# Mutations in a minibinder against a PRC-barrel domain-containing protein

The target was the PRC-barrel domain-containing protein from *Caballeronia sordidicola*.

Target sequence: MKGCHIRAADGSIGHVSGFIFDDVAWVIRYLTVDTRNWWPGGKEVLLATQWLSGTDWFDSTVSTDLTRDAIRNSPAYDDAVLLTRDYEKTLHGFYGKQAYWSESDTESLLSHIGESAP

Starting binder sequence: MLFYVEFTIDGKTIYVLIKAKDDNKAPSGVVFLSKDGFEFIRAEEYPYPDLNSEEDAKRLAKELYGDKAESEFEARQAKVVKKENGRYLWLVRL

Modelled complex:
């Protein structure tokens, strides 16, 4: 997995630098992708494993139908801070992808009514 | 604590994720990375000694897979990046 390149729909962009593991679902939720060798001012980003179209560990390649431009412009990931649900919502919303999480407080409509004066 | 142990079997890279238990839980899974994608292999409950270091995790991986491993074992400790309702997300740096 270390050094695997990301093959986007329109070319390579970045390589796998790590992953984020969910200890309740027991799955990998995201790959961390380092794009800094692909252009000046590059950044680290997250790709959900559900957005991958394939993996070829013998060729050190991880494929996605996302474009290079989309990955380049996605929200930056900073491991110096905790990964917030707001960040995850922004990231999934940026790509138009479904959440892997459920809103356990679907009944939070009551809290919205109670909190939303403005 | 969560540990991550890397080694090879049959020319494939294997990653074993070992979670230090609360008193009543054993590590419960193995993430298997192959050319066909990510696969989960559920491990049976095991009686474990205290799991307090990368060397402990490496020793456990050697006990479980040492006969089949084709490489040295590399162990690292994962970092918590999210805490939510008894769930942690763990960052593993490669």
């Amino acid at each position: 997995m270390k050094g695997c390149h990301i093959r986007a729909a329109d070319g390579s962009i970045g390589h796998v630098s790590g992953f984020i593991f969910d200890d309740v679902a027991w799955v990998i939720r995201y790959l961390t992708v380092d794009t800094r060798n692909w252009w000046p001012g590059g950044k680290e980003v997250l790709l959900a494993t559900q957005w991958l179209s394939g993996t070829d560990w013998f060729d050190s390649t991880v494929s996605t139908d996302l474009t290079r431009d989309a990955i380049r412009n996605s929200p930056a990931y900073d491991d110096a801070v905790l990964l917030t649900r707001d960040y995850e919502k922004t990231l999934h919303g940026f790509y138009g992808k479904q959440a892997y999480w459920s809103e356990s407080d679907t009944e939070s409509l009551l809290s919205h009514i109670g909190e939303s004066a403005p | 604590m969560l540990f991550y142990v890397e080694f090879t079997i049959d020319g494939k890279t294997i990653y074993v994720l070992i979670k230090a238990k609360d008193d009543n839980k054993a590590p419960s899974g193995v993430v298997f990375l192959s050319k066909d994608g990510f696969e989960f292999i559920r491990a049976e409950e095991y009686p474990y000694p205290d799991l307090n270091s990368e060397e402990d995790a490496k020793r456990l991986a050697k006990e479980l897979y040492g006969d089949k491993a084709e490489s040295e074992f590399e162990a690292r400790q994962a970092k918590v990046v999210k805490k939510e309702n008894g769930r942690y997300l763990w960052l593993v740096r490669l």

All structures and binding outcomes described here were predicted by computation, and none was measured.

## Glu84Leu

Benchmarked against the starting design, the Glu84Leu variant ranked about equally for predicted binding and was not kept. Binder Glu84, on strand 6, had formed a salt bridge with target Arg85, whereas leucine found no lasting partner. The bridge therefore appeared dispensable, as ion pairs that compete with water often are.

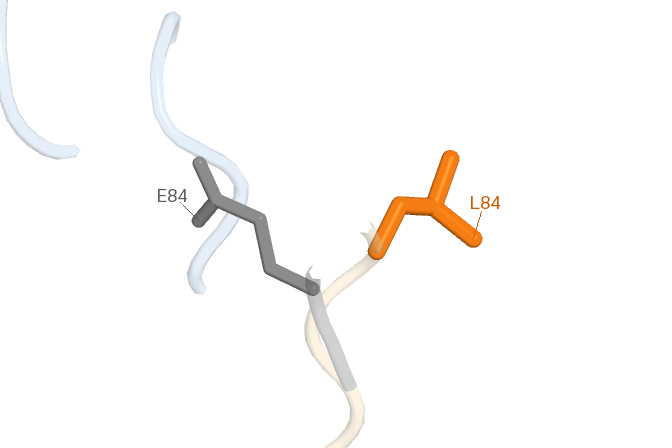
Glu84Leu, with the old binder laid onto the new pose, the old side chain gray and the new one orange; target residues, blue in close-ups, are too distant to appear here. These views use one predicted model apiece and draw its polar contacts as dashes; a bond that most other predictions lack is treated as absent in the text.

## Val92Trp

The Val92Trp variant's predicted affinity stayed roughly level with the running best, so valine was retained. Binder Val92, on strand 7, paired its backbone with target Phe19 and rested against that residue. Tryptophan preserved both interactions and also reached target Ile28, suggesting room for a larger side chain but little reward for it.

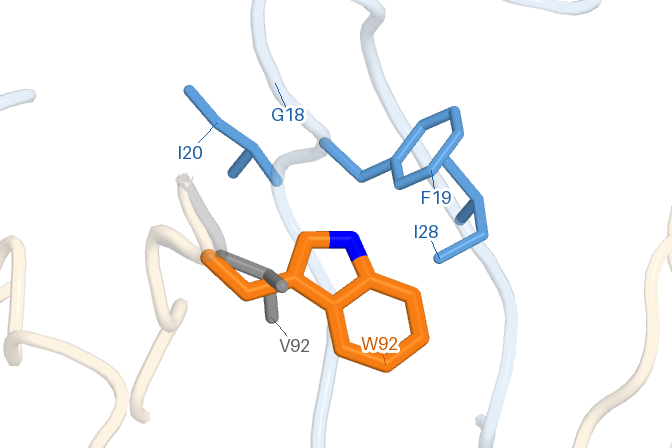
Val92Trp beside target Gly18, Phe19, Ile20 and Ile28.

## Val31Leu/Val81Leu/Glu84Val

With Val31Leu/Val81Leu/Glu84Val in place, the binder was predicted to bind more loosely, and the variant was discarded. Binder Leu31 extended beyond target Phe21 to Trp26 and Ile28, but the pose shifted. Binder position 81 lost its packing against target Ile20 and its backbone hydrogen bond to Leu83, and position 84 lost its salt bridge. Since that bridge had already proved expendable, disengagement at position 81 was a likelier cause, although it was not isolated.

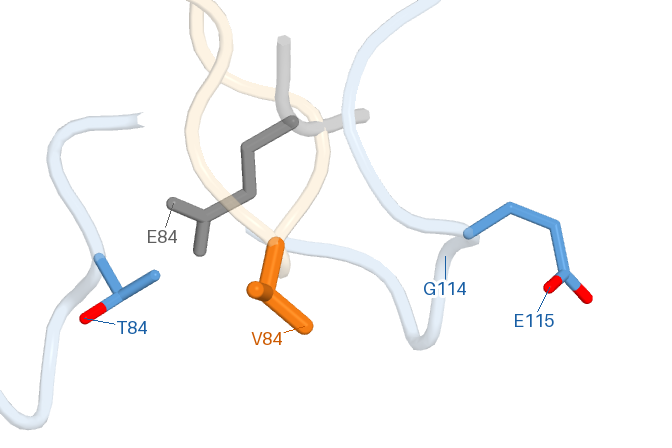
Glu84Val near target Thr84, Gly114 and Glu115, with the old binder laid onto the new pose.

## Lys35Pro

Owing to Lys35Pro, the modelled complex strengthened, and this variant became the running best. Binder Lys35 lay in a loop with no persistent target contact, and proline only grazed target Met1. Elsewhere, binder Ala43 came to rest against target Trp26. Proline restricts the backbone and may have settled the loop favorably, but its direct contact hardly explained the gain.

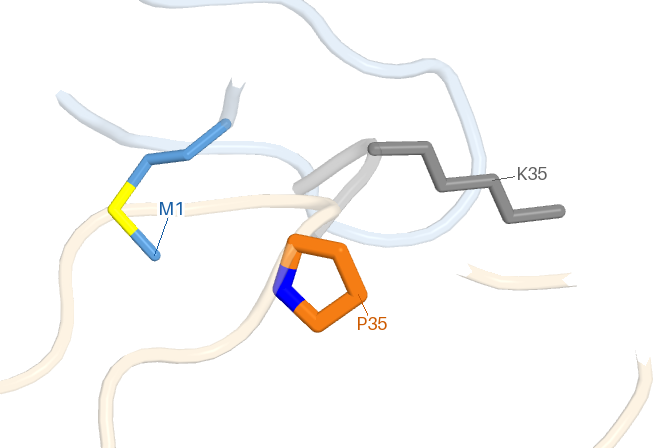
Lys35Pro near target Met1, with the old binder laid onto the new pose.

## Leu94Thr

Placed in the running best, Leu94Thr seemed inconsequential for predicted binding and was set aside. The binder's terminal leucine had touched target Lys2, Ser17, Gly18 and Phe19. The smaller, more polar threonine kept only the Phe19 packing and the backbone hydrogen bond to Ser17. Either leucine's wider coverage mattered little, or gains elsewhere, including a hydrogen bond from binder Arg93 to target Thr32, offset its loss.

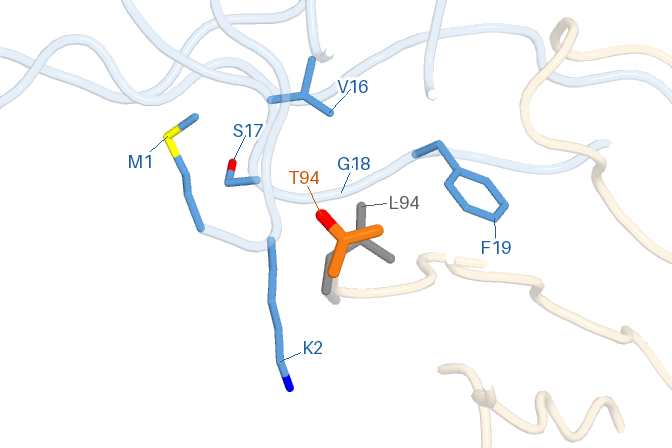
Leu94Thr with target Met1, Lys2 and Val16 through Phe19.

## Phe38Trp

Compared with the running best, the Phe38Trp variant ranked about equally for predicted binding, and phenylalanine stayed. Binder Phe38, on strand 4, had nestled among target Met1, Val16, Ile28, Leu31 and Val62, a hydrophobic patch suited to its ring. The bulkier tryptophan retained only Ile28. The contacts did not explain why this loss cost so little.

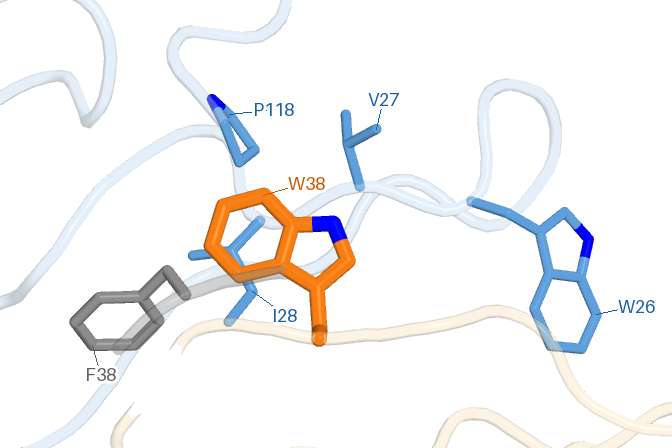
Phe38Trp with target Trp26, Val27, Ile28 and Pro118, the old binder laid onto the new pose.

## Ser28Val/Leu89Phe/Leu94Thr

The Ser28Val/Leu89Phe/Leu94Thr variant's predicted affinity rose above the running best, and all three mutations were carried forward. On binder strand 7, Phe89 kept leucine's contacts with target Ile20 and Asp22 and added Arg29 and Tyr100, whose flat groups can pack well with an aromatic ring. Binder Val28 merely brushed target Trp26, while Thr94 again held Ser17 and Phe19. Because Leu94Thr alone had been neutral, Phe89 was a plausible source of the gain, though its effect could not be separated from the others.

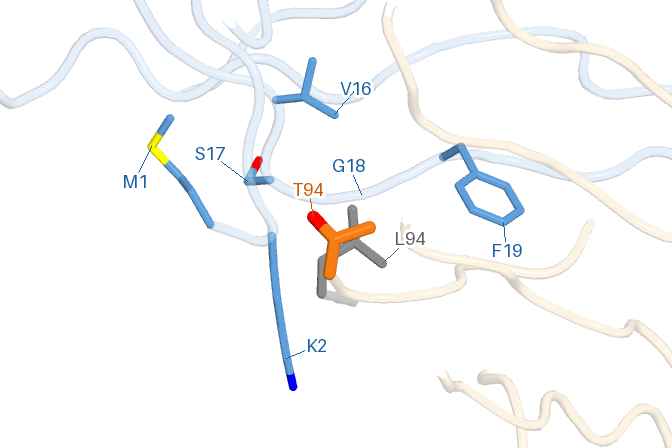
Leu94Thr in the combined variant, with target Met1, Lys2 and Val16 through Phe19.

## Trp90Val

Once Trp90Val was introduced, the binder was expected to hold the target more loosely, so tryptophan was retained. Binder Trp90, on strand 7, had both packed against and hydrogen-bonded to target Asp23. Valine maintained the backbone pairing with target Phe21 and packed against it, but lost Asp23. The indole's reach and hydrogen-bond donor probably supplied what a small aliphatic group could not.

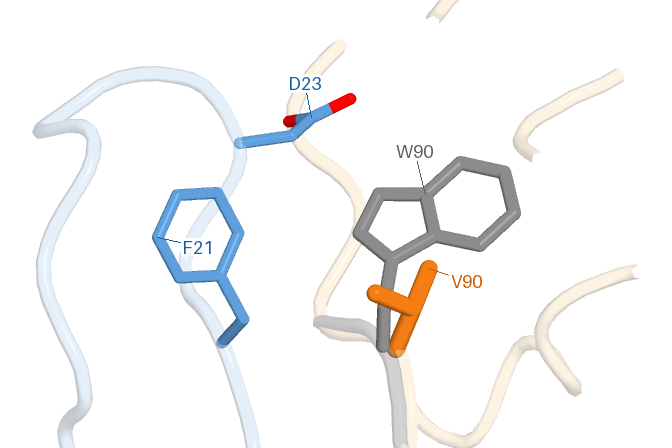
Trp90Val with target Phe21 and Asp23.

## Lys19Tyr/Val81Pro/Lys82Arg

Owing to Lys19Tyr/Val81Pro/Lys82Arg, the modelled complex weakened greatly, and the variant was dropped. On binder strand 2, Tyr19 replaced a salt bridge to target Asp23 with a hydrogen bond. Binder Pro81 retained the backbone bond to target Leu83 but lost Ile20, while binder Arg82 preserved the bridge to target Glu88 and remained near the like-charged Arg85. The lost charge pair and a proline within a strand were both plausible liabilities.

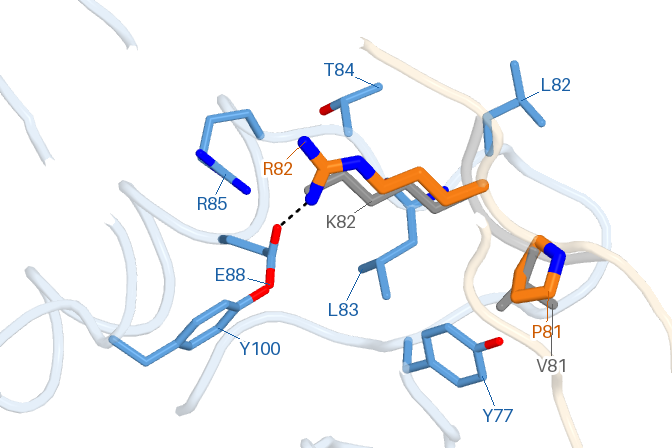
Lys82Arg and Val81Pro with target Tyr77, Leu82 through Arg85, Glu88 and Tyr100.

## Leu17Asp/Ala43Val/Arg87Glu

In the running best, Leu17Asp/Ala43Val/Arg87Glu seemed highly unfavorable to predicted binding and was rejected. Binder Leu17 had lain against target Phe19 and Phe21, whereas aspartate only skimmed Phe21 and Trp26. Binder Val43 lost alanine's contact with target Trp26, and Glu87 placed a negative charge beside target Asp22, where arginine had formed a salt bridge. A carboxylate facing aromatic rings and another facing an acid could each have contributed.

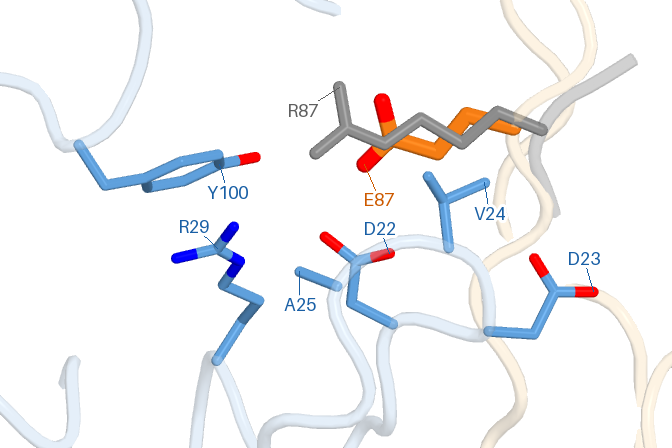
Arg87Glu with target Asp22 through Ala25, Arg29 and Tyr100.

## Asp36Leu/Tyr88Lys/Val92Glu

Benchmarked against the running best, the Asp36Leu/Tyr88Lys/Val92Glu variant ranked far lower for predicted binding and was not kept. Binder loop positions 35 and 36 lost their backbone hydrogen bonds to target Thr55. Binder Lys88 preserved the backbone bonds to target Asp23. Glu92 stayed paired with target Phe19 but brought a charge to that hydrophobic surface, and binder Val31 lost target Phe19 and Ile28. The loosened loop and the cost of stripping water from glutamate offered likely explanations.

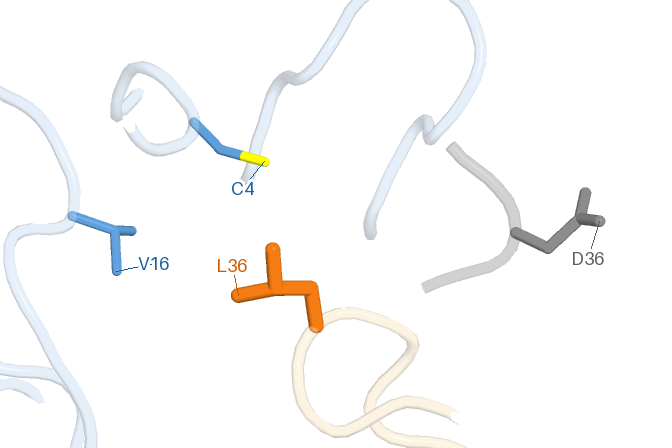
Asp36Leu near target Cys4 and Val16, with the old binder laid onto the new pose.

## Glu84Tyr/Arg87Asn/Val92Tyr

The Glu84Tyr/Arg87Asn/Val92Tyr variant's computed affinity sank far below the running best, which stood unchanged. Binder Tyr84 exchanged the bridge to target Arg85 for contact with Leu109, and binder Asn87 kept target Val24 but lost the bridge to Asp22. Binder Tyr92 retained only backbone pairing with target Phe19. Earlier variants had tolerated an uncharged residue at 84 and a large one at 92, which pointed toward the loss of Arg87, although tyrosine's poorer packing might also have mattered.

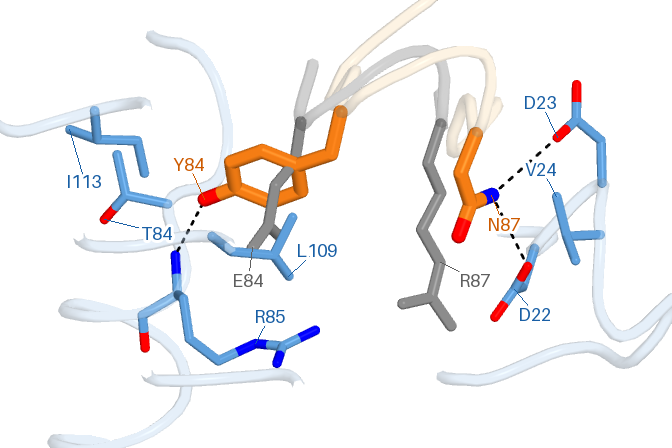
Arg87Asn and Glu84Tyr with target Asp22 through Val24, Thr84, Arg85, Leu109 and Ile113.

## Val28Ile/Val81Asp/Tyr88Phe

With Val28Ile/Val81Asp/Tyr88Phe in place, the binder was predicted to bind much more loosely, and the variant was discarded. Binder Ile28 still only brushed target Trp26, and Phe88 kept the backbone bonds to target Asp23. Binder Asp81 gained a hydrogen bond to target Tyr77 but gave up packing against Ile20. As the other mutations were conservative, a charge at this hydrophobic contact was the leading suspect.

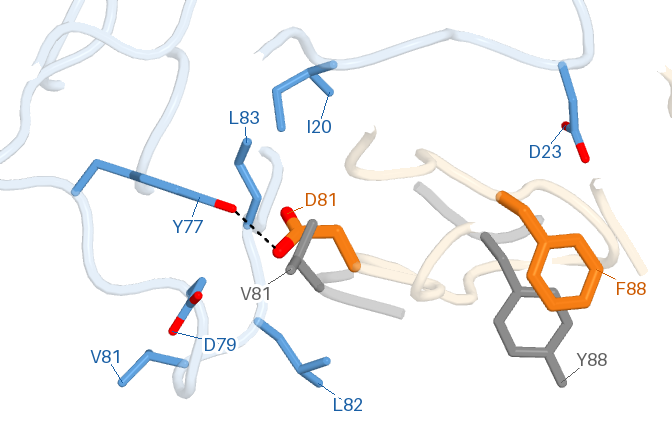
Val81Asp and Tyr88Phe with target residues including Ile20, Asp23, Tyr77 and Leu83.

## Lys19Leu/Val92Thr/Arg93His

As a result of Lys19Leu/Val92Thr/Arg93His, the modelled complex weakened, and none of these mutations was kept. Binder Leu19 still touched target Trp26 but could not pair with Asp23. Binder Thr92 added a hydrogen bond to the backbone of target Phe19. Binder Arg93 had bridged target Glu44 and Asp79 and hydrogen-bonded to Thr32, whereas histidine made only a hydrogen bond to Asp79. Poorer charge matching with the target's acids probably outweighed threonine's added bond.

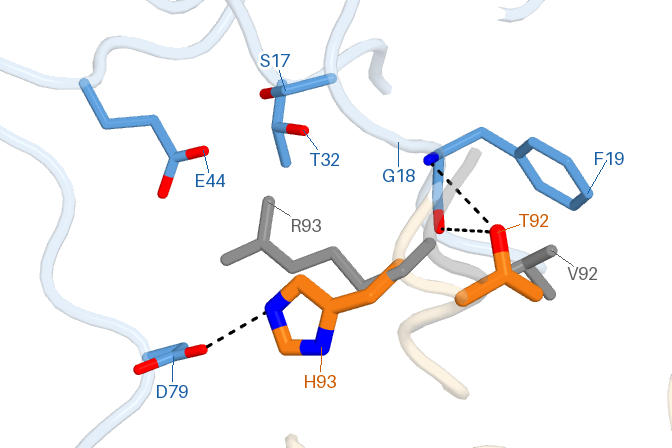
Arg93His and Val92Thr with target Ser17 through Phe19, Thr32, Glu44 and Asp79.

## Thr13Pro

Thr13Pro appeared to make little difference to predicted binding, and the running best kept threonine. Binder Thr13, on strand 2, had scarcely reached target Met1. Proline packed against it more fully, while binder Phe38 lost contact with target Leu52. Closer packing at the target's amino terminus apparently offered no net benefit.

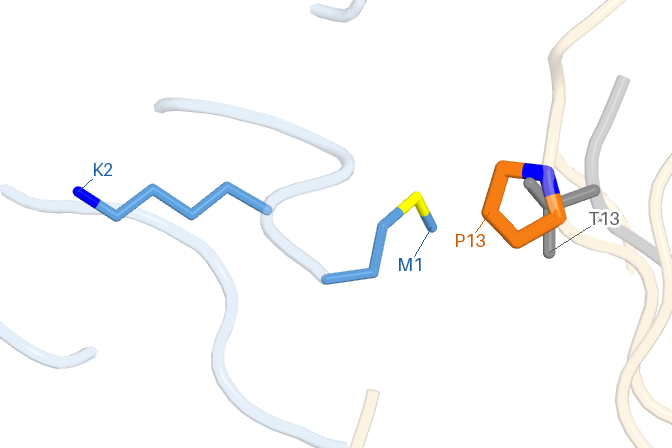
Thr13Pro beside target Met1 and Lys2.

## Tyr88Arg/Leu91Glu/Thr94Val

Against the running best, the Tyr88Arg/Leu91Glu/Thr94Val variant ranked lower for predicted binding and was dropped. Binder Arg88 gained a salt bridge to target Asp23, and Val94 spread across target Val16 through Phe19. Binder Leu91 had rested against target Asp79, whereas glutamate met Ile20 and hydrogen-bonded to Tyr77. Binder Lys79 also lost its bond to the backbone of target Asp79. Partly burying a carboxylate against isoleucine may have cost more than the new contacts returned.

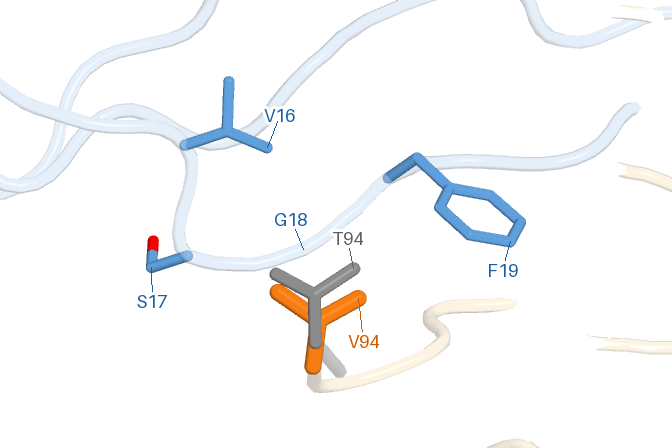
Thr94Val with target Val16, Ser17, Gly18 and Phe19.

## Asp10Ile/Lys79Pro/Arg93His

The Asp10Ile/Lys79Pro/Arg93His variant's expected affinity stayed about level with the running best, which it did not replace. Binder loop position 10 had no stable target contact in either form. Binder Pro79 lost lysine's hydrogen bond and salt bridge to target Asp79, and His93 surrendered arginine's bridges for glancing contacts. These interactions thus seemed dispensable, suggesting that the decline with Lys19Leu/Val92Thr/Arg93His owed more to position 19 or 92.

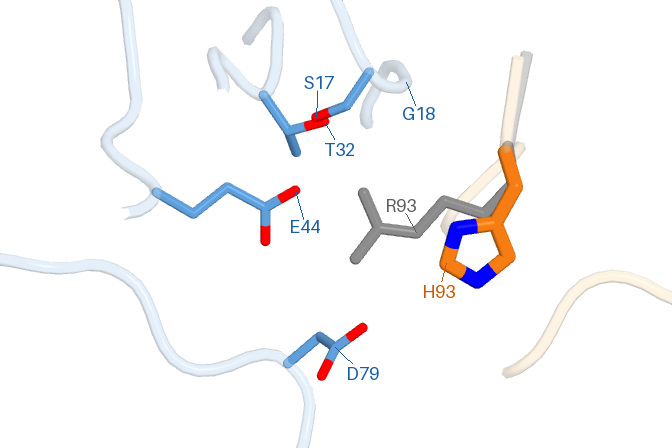
Arg93His with target Ser17, Gly18, Thr32, Glu44 and Asp79.

## Lys79Thr

Once Lys79Thr was introduced, the binder was predicted to bind much as before, and lysine was retained. The shorter threonine on binder strand 6 made neither the salt bridge to target Asp79 nor the hydrogen bond to its backbone. This single mutation supported the inference that those interactions contributed little.

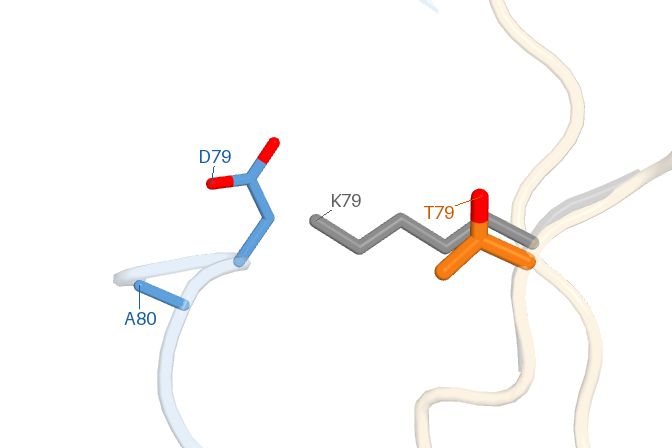
Lys79Thr near target Asp79 and Ala80.

## Pro27Asp/Pro35Lys/Phe40Leu

Owing to Pro27Asp/Pro35Lys/Phe40Leu, the modelled complex strengthened, and the variant became the running best. Binder Asp27 lay against target Trp26 as proline had, while Leu40, on strand 4, kept target Phe21 and Trp26 and added Val27. The restored binder Lys35 held the backbone bond to target Thr55 but lost packing with Asp56 and Trp57. Elsewhere, binder Lys12 gained hydrogen bonds to target Ser60 and the Trp57 backbone, and Lys19 gained one to the backbone of target Asp23. The benefit may have come from this broader adjustment, and no single mutation could be credited.

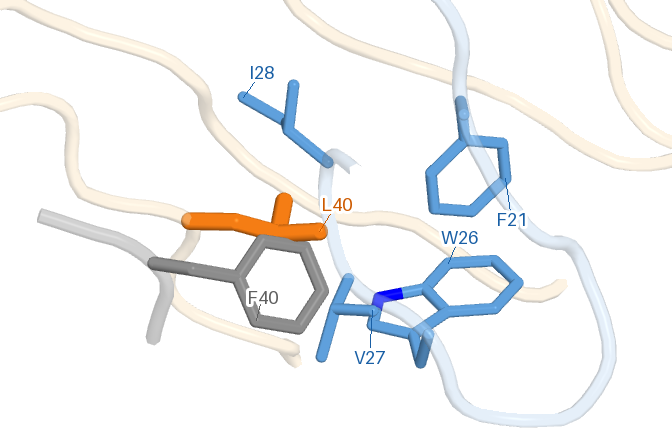
Phe40Leu with target Phe21, Trp26, Val27 and Ile28.

## The final design and what the predictions favored

The best design overall carried Pro27Asp/Ser28Val/Phe40Leu/Leu89Phe/Leu94Thr, with position 35 returned to lysine. It ranked far above the starting design for predicted binding, and its interface was modelled with confidence.

Final binder sequence: MLFYVEFTIDGKTIYVLIKAKDDNKADVGVVFLSKDGFELIRAEEYPYPDLNSEEDAKRLAKELYGDKAESEFEARQAKVVKKENGRYFWLVRT

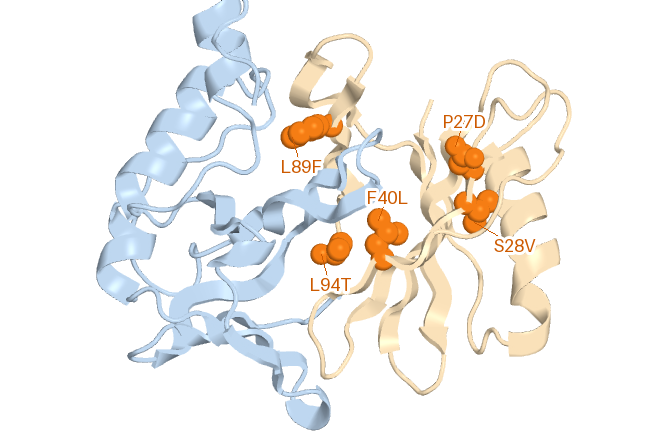
The final complex, with the target pale blue, the binder pale orange and side chains that differ from the start as orange spheres.

The predictions favored a binder whose strand 7 and terminal residue paired, backbone to backbone, with target Ser17, Phe19, Phe21 and Asp23. Along that stretch, the clearest side-chain preference was for Trp90 against target Asp23. Combined mutations also suggested a positive residue at binder position 87 for target Asp22, an aromatic ring at 89 for target Arg29 and Tyr100, and nonpolar residues at 91 and 92.

Around this strand, the favored designs kept binder Val81 against target Ile20 and binder Lys19 paired with target Asp23. They covered target Phe19, Phe21, Trp26 and Ile28 with hydrophobic residues at binder positions 17, 31 and 40. Salt bridges from binder positions 79, 84 and 93 appeared optional, and position 94 accepted leucine or threonine. The changes to avoid, inferred mostly from combined mutations, were shrinking Trp90, replacing Val81, removing the positive charge at 19 or 87, and placing acids at 17, 81, 87, 91 or 92.